Fitting a helical minibinder to lambda head decoration protein D

A binder for this site has to cover oily side chains while accommodating the polar groups among them. The surface is mostly strands and loops, where leucine, isoleucine, valine and phenylalanine lie close to hydroxyls, amides, positive charges and backbone atoms. Burying the first kind is generally favorable, while burying the second without a partner is costly.

The target is a Deinococcus protein annotated as bacteriophage lambda head decoration protein D, possibly one domain of it: MTNIVRSPRASVDTTSAQFAQQHAGKILGEDVAAGQPMELRPDGKLWRFAGTANSVFFGIAPRSGRTGQPMTAYGLSTQFRAADQTLTIGKTYFLSDTVGEISDTAGTKDANGSFFAVGTSDLIVTRSFGKVG

The starting binder is an 81-residue design that meets the target with its second and third helices: SMTKREMLREAFRMMREEFEEELESSGFSGGEREFTRMMMRMLRRMERFFDETDPDEESIEDFYRFLRRFYEEYEREMRRF

In silico complex, binder last:
């Protein structure tokens, strides 16, 4: 039950992003790092994913951003460089119970999985924007 | 009899063919069609990835979990249109 070590060079694959779920125009409510999962809270802003009441999963951050900055969220079908460690290719990964992290094991906030490893450093988002669970 | 790997490969093929048929014959809206095309591109990419990886038995189970999750997400999103 371990969070993956997030890549310091996390980035969205531009080819997959062209045809992936995305939403522009939301504003960050806190600082986020590239490759972190996000949620949309009732205040209409994007926060690192925490499973907050009345929030919804809202993709991953394509780049680092600071509170108050606009951010495009990338969701279902997005491939991104996620890990500074060797992922198990062909395995499911999960939104972590730890804020803004991705786990190799199901937790209380995500029992079914939200990512799939397609490379030693790369995940594909397998969940649409919306409620988790 | 078919191996688990062969059954999984067949499952990918059948699901891809079902999406192709739906795109051709369904009265989908532009949004439904665009979303279905996105899902089919993801499915094709994962099918190729499965073929290239030739996974062991433990990894095969994760590919089945992927397909189950994939179909559930498709159905869930299509209900929103």
């Amino acid at each position: 039950m371990t969070n993956i070590v997030r890549s310091p060079r996390a980035s969205v694959d531009t080819t997959s992003a062209q045809f992936a779920q995305q939403h522009a125009g939301k504003i960050l409510g806190e600082d986020v790092a590239a490759g972190q999962p996000m949620e949309l809270r009732p205040d209409g802003k994007l926060w690192r994913f925490a499973g907050t009441a009345n929030s919804v999963f809202f993709g991953i951050a394509p780049r680092s951003g600071r509170t108050g900055q606009p951010m495009t969220a990338y969701g279902l079908s997005t491939q991104f460089r996620a890990a500074d460690q060797t992922l198990t290719i062909g395995k499911t990964y999960f939104l972590s119970d730890t804020v803004g992290e991705i786990s190799d094991t199901a937790g209380t906030k995500d029992a079914n999985g939200s990512f799939f490893a397609v490379g030693t450093s790369d995940l594909i988002v397998t969940r649409s924007f919306g409620k988790v669970g | 009899s078919m191996t688990k790997r062969e059954m999984l490969r067949e499952a990918f093929r059948m699901m891809r063919e079902e999406f192709e048929e739906e795109l051709e014959s369904s009265g989908f809206s532009g949004g439904e069609r665009e979303f279905t095309r996105m899902m089919m591109r993801m499915l094709r990419r994962m099918e190729r990835f499965f073929d290239e990886t030739d996974p062991d038995e433990e990894s095969i189970e994760d590919f089945y979990r992927f397909l189950r999750r994939f179909y559930e997400e498709y159905e869930r999103e299509m209900r929103r249109f």

Every structure and binding outcome here is computed, and none is measured. A script chooses the substitutions, all in the binder, and each variant is built on and compared with the template, the best design so far.

1. Does R45Y/D62G/R69N weaken or strengthen predicted binding? R45, on helix 2, grazes target S16, S77, Q79 and I124. On helix 3, D62 rests against target K91, and R69 sits near the like charge of target R127. Prediction: it strengthens binding, and the variant becomes the template. Y45 packs against and hydrogen-bonds to target Q79, N69 bonds to the backbone of target N112, and G62 makes little contact. New bonds and relief from repulsion may both help, but their shares cannot be separated.

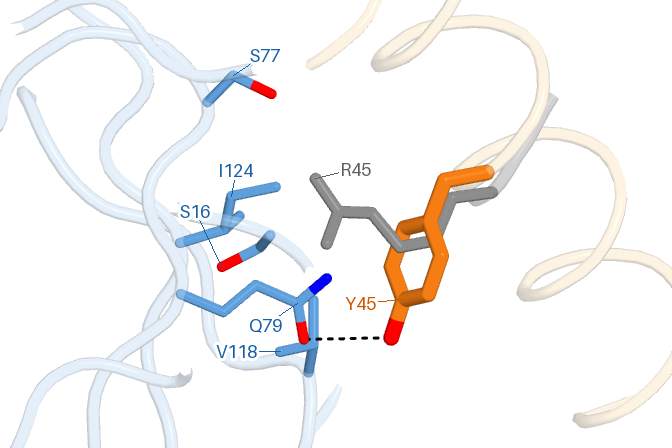
R45Y near target S16, S77, Q79, V118 and I124, with the old side chain gray, the new one orange and target residues blue. Only one of the repeated predictions is pictured each time, with dashes for its possible hydrogen bonds; only those that persist from model to model count as bonds in the text.

2. Is the expected effect of R41F/M42Q/E77W enhancing, neutral or detrimental? R41 lies on target F19, M42 on target L76, S77, I124 and T126, and E77 on target S128. Prediction: strongly detrimental. F41 and W77 keep those partners. Q42 bonds to the backbone of target V125 but leaves L76, and the bond from Y45 to Q79 disappears. An amide may be a poor trade for methionine in this partly oily patch, though it is not tested alone.

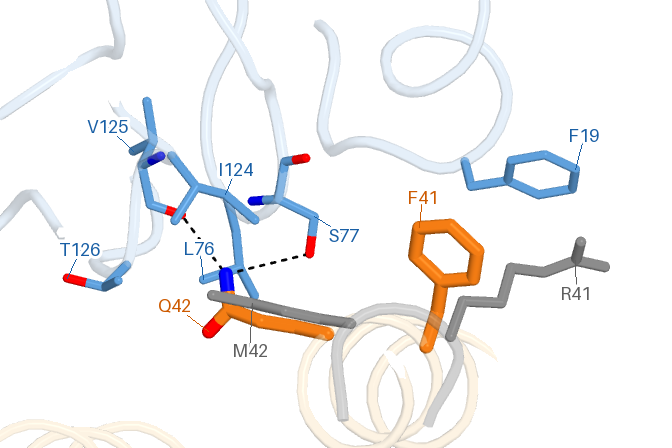
M42Q and R41F with target F19, L76, S77, I124, V125 and T126.

3. Is F35L/R41Y/F63W predicted to bind more strongly? F35 touches target L76, R41 touches target F19, and F63 touches target F116. Prediction: no, it appears to bind far more weakly. Y41 stays on F19 and W63 adds target G90, but L35 has no stable partner and binder M42 also slips off L76. Uncovering that leucine is one possible cost.

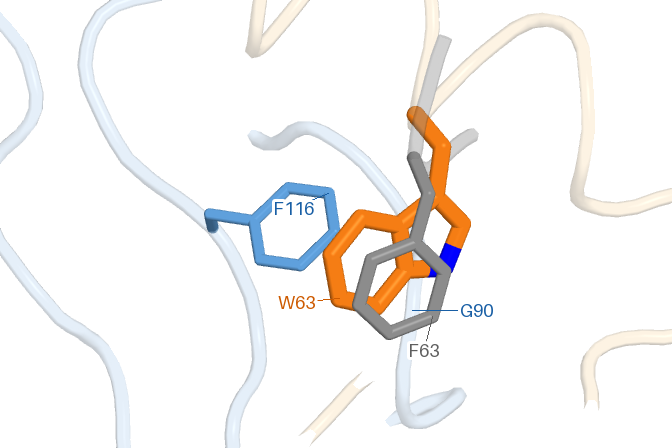
F63W beside target G90 and F116.

4. Is E73D a predicted improvement over the template? E73, on helix 3, packs against target R127 and S128 and bonds to the S128 backbone. Prediction: yes, an improvement, and it is carried forward. D73 keeps that bond and forms a salt bridge with R127. Aspartate is one methylene shorter, which seems to put the same negative charge in a better place. Contacts also shift along helix 2, so the gain may not be entirely local.

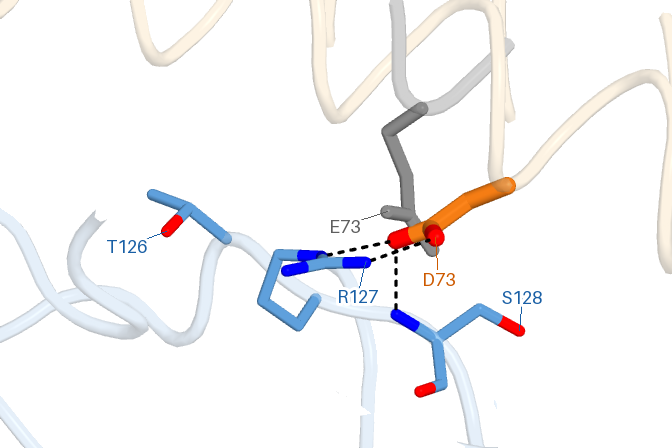
E73D beside target T126, R127 and S128.

5. What would you expect F66R to do to binding, if anything? F66, on helix 3, packs against target T126. Prediction: probably weaken it greatly. The variant has no reliably modelled position on the target. The likely trouble is that a flat nonpolar ring gives way to a positive charge, which is costly to bury and close in to a loop that already carries target R127.

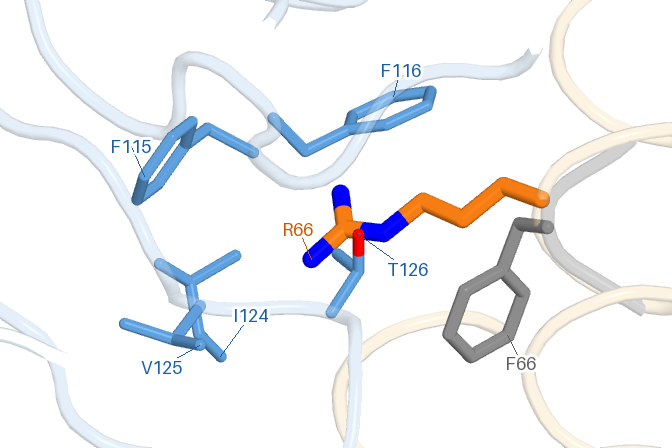
F66R laid onto the template's pose, with target F115, F116, I124, V125 and T126.

6. Is M38Q predicted to be better, worse or the same as the template? M38, on helix 2, spans target A20, Q21 and L76. Prediction: much worse. Q38 retains only Q21, and farther away binder R76 loses its bonds to the backbone of target S128 and F129. Glutamine is about as long as methionine, so the loss of nonpolar character against alanine and leucine is the likelier cause.

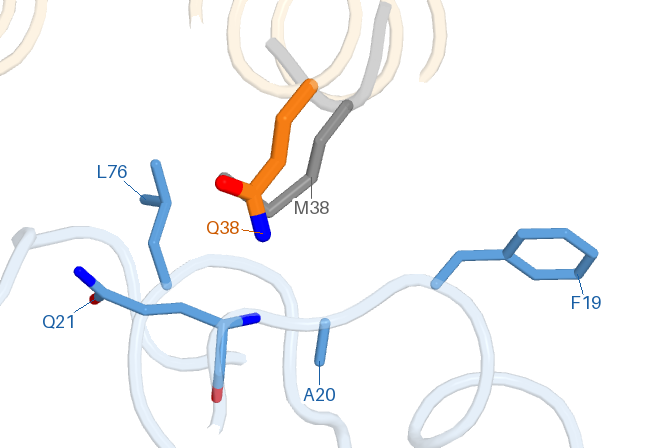
M38Q with target F19, A20, Q21 and L76.

7. Does F49A weaken or strengthen modelled binding? F49, on helix 2, covers target I89, G90 and V118. Prediction: it weakens binding sharply. No dependable arrangement of the complex emerges. A methyl group probably cannot replace the ring across this hydrophobic patch, and since the substitution stands alone, the loss belongs to position 49.

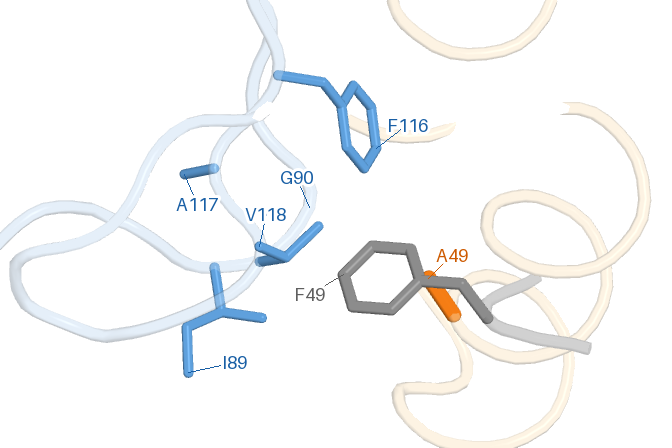
F49A with target I89, G90, F116, A117 and V118.

8. How would you classify the predicted effect of M38Q/M42I/N69L? M38 touches target A20, Q21 and L76, M42 touches target L76, S77, I124 and T126, and N69 lies against target R127. Prediction: strongly detrimental. The binder's placement is too uncertain to read contacts from. M38Q is already damaging alone, so this says little about the other two substitutions.

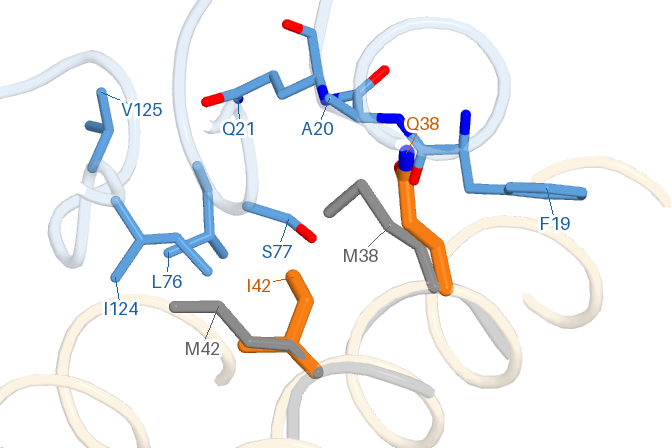
M42I and M38Q laid onto the template's pose, with target F19, A20, Q21, L76, S77, I124 and V125.

9. Should F63W/E72Y/E77V bind more strongly? All three sit on helix 3, where F63 packs on target F116, E72 skims target R127, and E77 bonds to target Q21 and touches S128. Prediction: no, it appears to bind far more weakly. W63 stays on F116, Y72 finds no lasting contact, and V77 cannot make the bond to Q21. Removing two negative charges near R127 may hurt. F63W also appears in variant 3, but is never isolated.

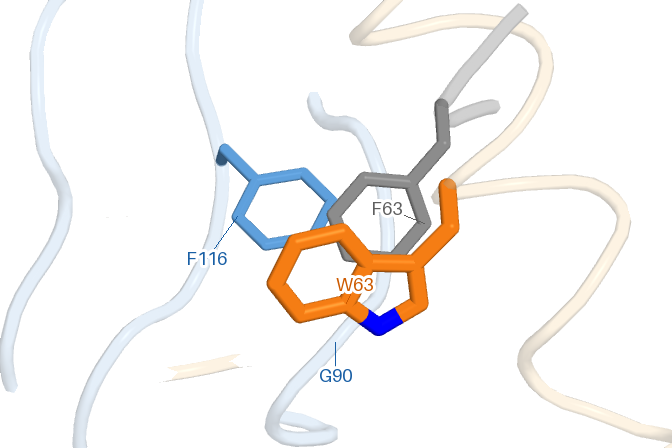
F63W next to target G90 and F116.

10. Is M42I/N69L/R76E expected to improve on the template? M42 sits among target L76, S77, I124 and T126, and N69 touches target R127. Binder R76 is also near R127, packs on target G130 and bonds to the backbone of S128, F129 and K131. Prediction: no, it is a large step backward. The complex cannot be modelled with confidence. Glutamate might look attractive beside R127, but it cannot donate hydrogen bonds as arginine does, which may matter more. The other substitutions could also contribute.

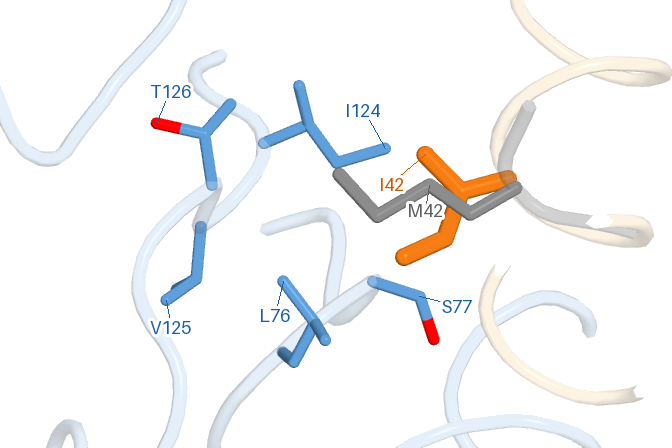
M42I with target L76, S77, I124, V125 and T126.

11. What is L8V/M42I likely to do to binding? L8, on helix 1, has no regular contact with the target, while M42 touches target L76, S77, I124 and T126. Prediction: probably weaken it a great deal. V8 remains off the interface, I42 keeps all but T126, and binder F49 and R76 shed some contacts. These changes do not clearly explain so large a drop. Valine favors helices less than leucine does, so an effect on the binder's own fold is possible.

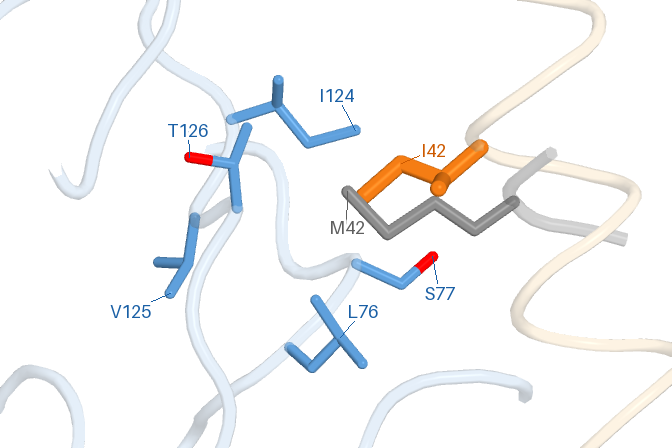
M42I among target L76, S77, I124, V125 and T126.

12. Is M42H/E72Y computed to be better, worse or the same? M42 fills the space by target L76, S77, I124 and T126, and E72 just reaches target R127. Prediction: far worse. No trustworthy binding geometry is found. A rigid, polar histidine may fit poorly beside leucine and isoleucine, although E72Y, shared with variant 9, could also be responsible.

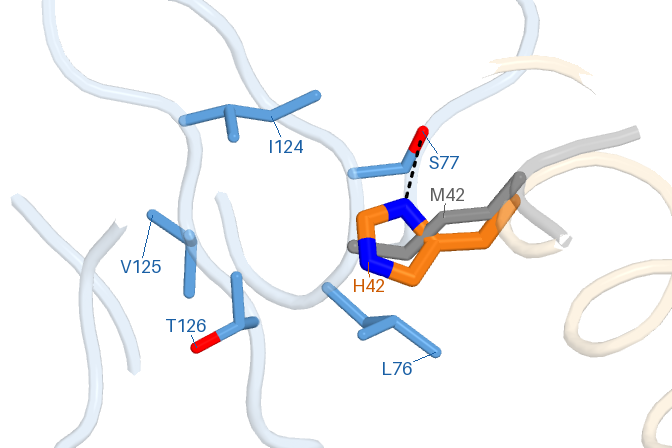
M42H with target L76, S77, I124, V125 and T126.

13. Does F66V/R76Q/R80M weaken or strengthen predicted binding? F66 touches target T126, binder R76 bonds to the backbone of target S128, F129 and K131, and R80 brushes target F129 and G130. Prediction: it weakens binding, though less severely than the earlier losses. V66 still reaches T126, Q76 keeps only the bond to K131, and M80 has no consistent partner. A looser hold on this loop is a plausible cause, as is the smaller side chain at 66.

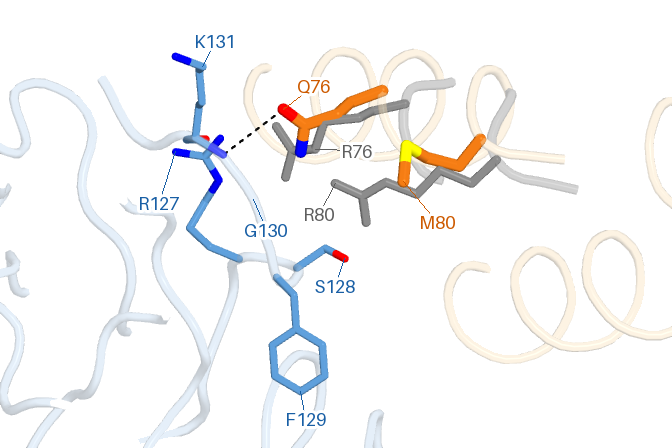
R76Q and R80M along target R127, S128, F129, G130 and K131.

14. Is the modelled effect of M42Y/G62R/F66W enhancing, neutral or detrimental? M42 contacts target L76, S77, I124 and T126, G62 lies lightly against target T92 and F116, and F66 packs on T126. Prediction: strongly detrimental. The binder does not settle into a credible pose. Every substitution adds bulk, two of them beside the same threonine, so crowding is a reasonable guess.

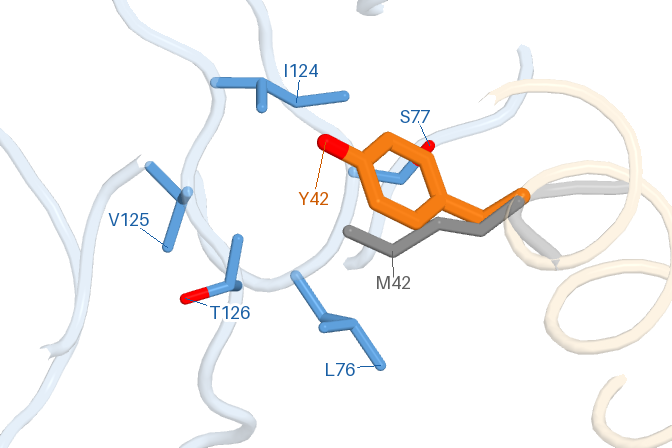
M42Y laid onto the template's pose, with target L76, S77, I124, V125 and T126.

15. Is M42I/S59Q predicted to bind more strongly? M42 packs against target L76, S77, I124 and T126, and S59, on helix 3, only grazes target G90. Prediction: yes, it appears to bind more strongly, and it becomes the template. I42 keeps all four partners, while the longer Q59 packs on G90 and bonds to the backbone of target I89. Binder R76 and E77 each give up a bond. Q59's reach is an appealing explanation, but neither substitution is isolated. With variants 8, 10 and 11 in mind, isoleucine at 42 seems to depend on what accompanies it.

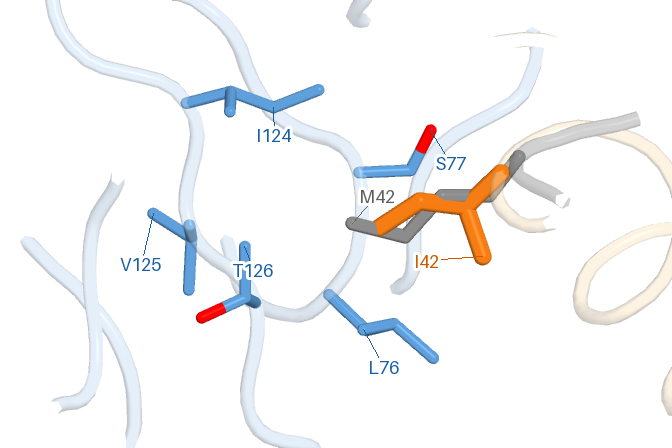
M42I beside target L76, S77, I124, V125 and T126.

16. Is I42K/D73L/E77R a predicted improvement? I42 occupies the patch at target L76, S77, I124 and T126, D73 pairs with target R127 and bonds to the S128 backbone, and E77 lightly touches target Q21, S128 and F129. Prediction: no, it is a major step backward. There is no convincing model of the complex. Lysine brings charge to a partly oily patch, leucine cannot form the salt bridge, and arginine adds positive charge near the R127 loop. Any of these might be responsible.

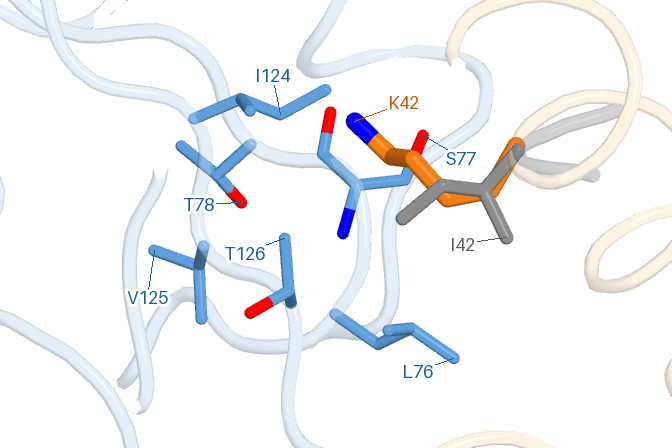
I42K laid onto the template's pose, with target L76, S77, T78, I124, V125 and T126.

17. What would you expect from R41N/F49A? R41 rests on target F19, and F49 on target I89, G90 and V118. Prediction: probably much weaker binding. The binder shifts on the target, N41 hardly reaches F19, and A49 holds only V118. Binder I42, Y45 and Q59 each lose a contact too. Together with variant 7, this suggests that the ring at 49 helps seat the whole binder.

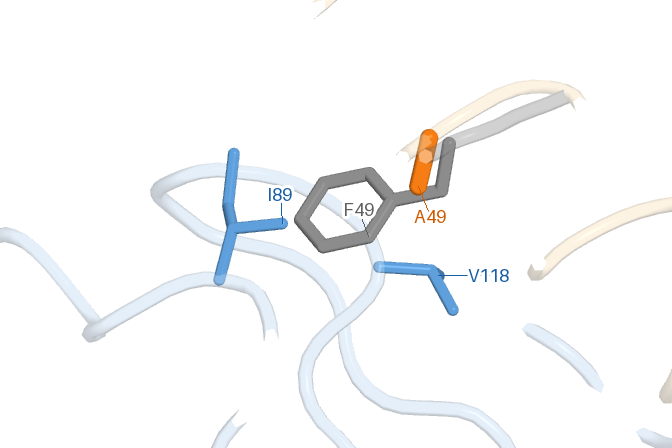
F49A near target I89 and V118, with the template laid onto the variant's pose.

18. Is I42V/Y45Q expected to be better, worse or the same? I42 touches target L76, S77, I124 and T126, while Y45 bonds to target Q79 and packs on V118 and I124. Prediction: much worse. V42 keeps only L76 and S77, Q45 merely skims the tyrosine's partners, and binder Q59 loses its hold on target I89 and G90. Shrinking both side chains probably leaves I124 poorly covered.

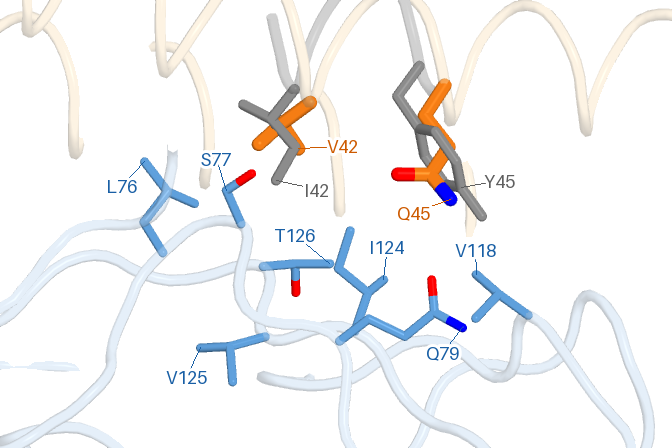
I42V and Y45Q with target L76, S77, Q79, V118, I124, V125 and T126.

The best design is variant 15, which carries M42I/R45Y/S59Q/D62G/R69N/E73D relative to the start. It is predicted to bind far better than the starting design, and its interface is modelled with confidence.

Its sequence is: SMTKREMLREAFRMMREEFEEELESSGFSGGEREFTRMMMRILRYMERFFDETDPDEEQIEGFYRFLRNFYEDYEREMRRF

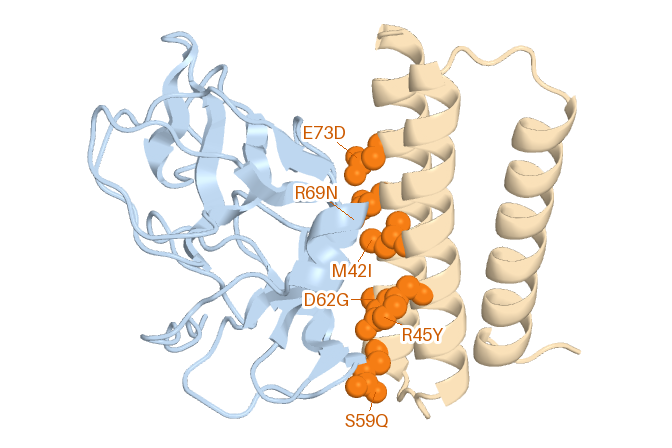
The final complex, with the target pale blue, the binder pale orange and side chains that differ from the start as orange spheres.

For this target, the predictions favor a nonpolar core with well-placed polar groups around it. The firmest evidence, from single substitutions, supports methionine at binder position 38 against target A20, Q21 and L76, phenylalanine at 49 over target I89, G90 and V118, phenylalanine at 66 on target F116 and T126, and aspartate at 73 paired with target R127.

Combined substitutions give softer support for a medium-sized hydrophobic residue at 42, either methionine or isoleucine, and for tyrosine at 45, covering target V118 and I124 while bonding to Q79. Binder M39 on target L76, R41 on target F19, and M46 and F63 on target F116 add further packing. Around the edges, the predictions favor hydrogen-bond donors that reach the target's loop backbone: binder Q59 to I89, N69 to G113, and R76 to F129 and K131.

They argue against a polar replacement at 38, a small residue at 49 and a positive charge at 66. More tentatively, they also discourage polar, charged, aromatic or smaller side chains at 42, extra bulk at 63 and 66, and giving up the arginine at 76 just because it lies near a like charge.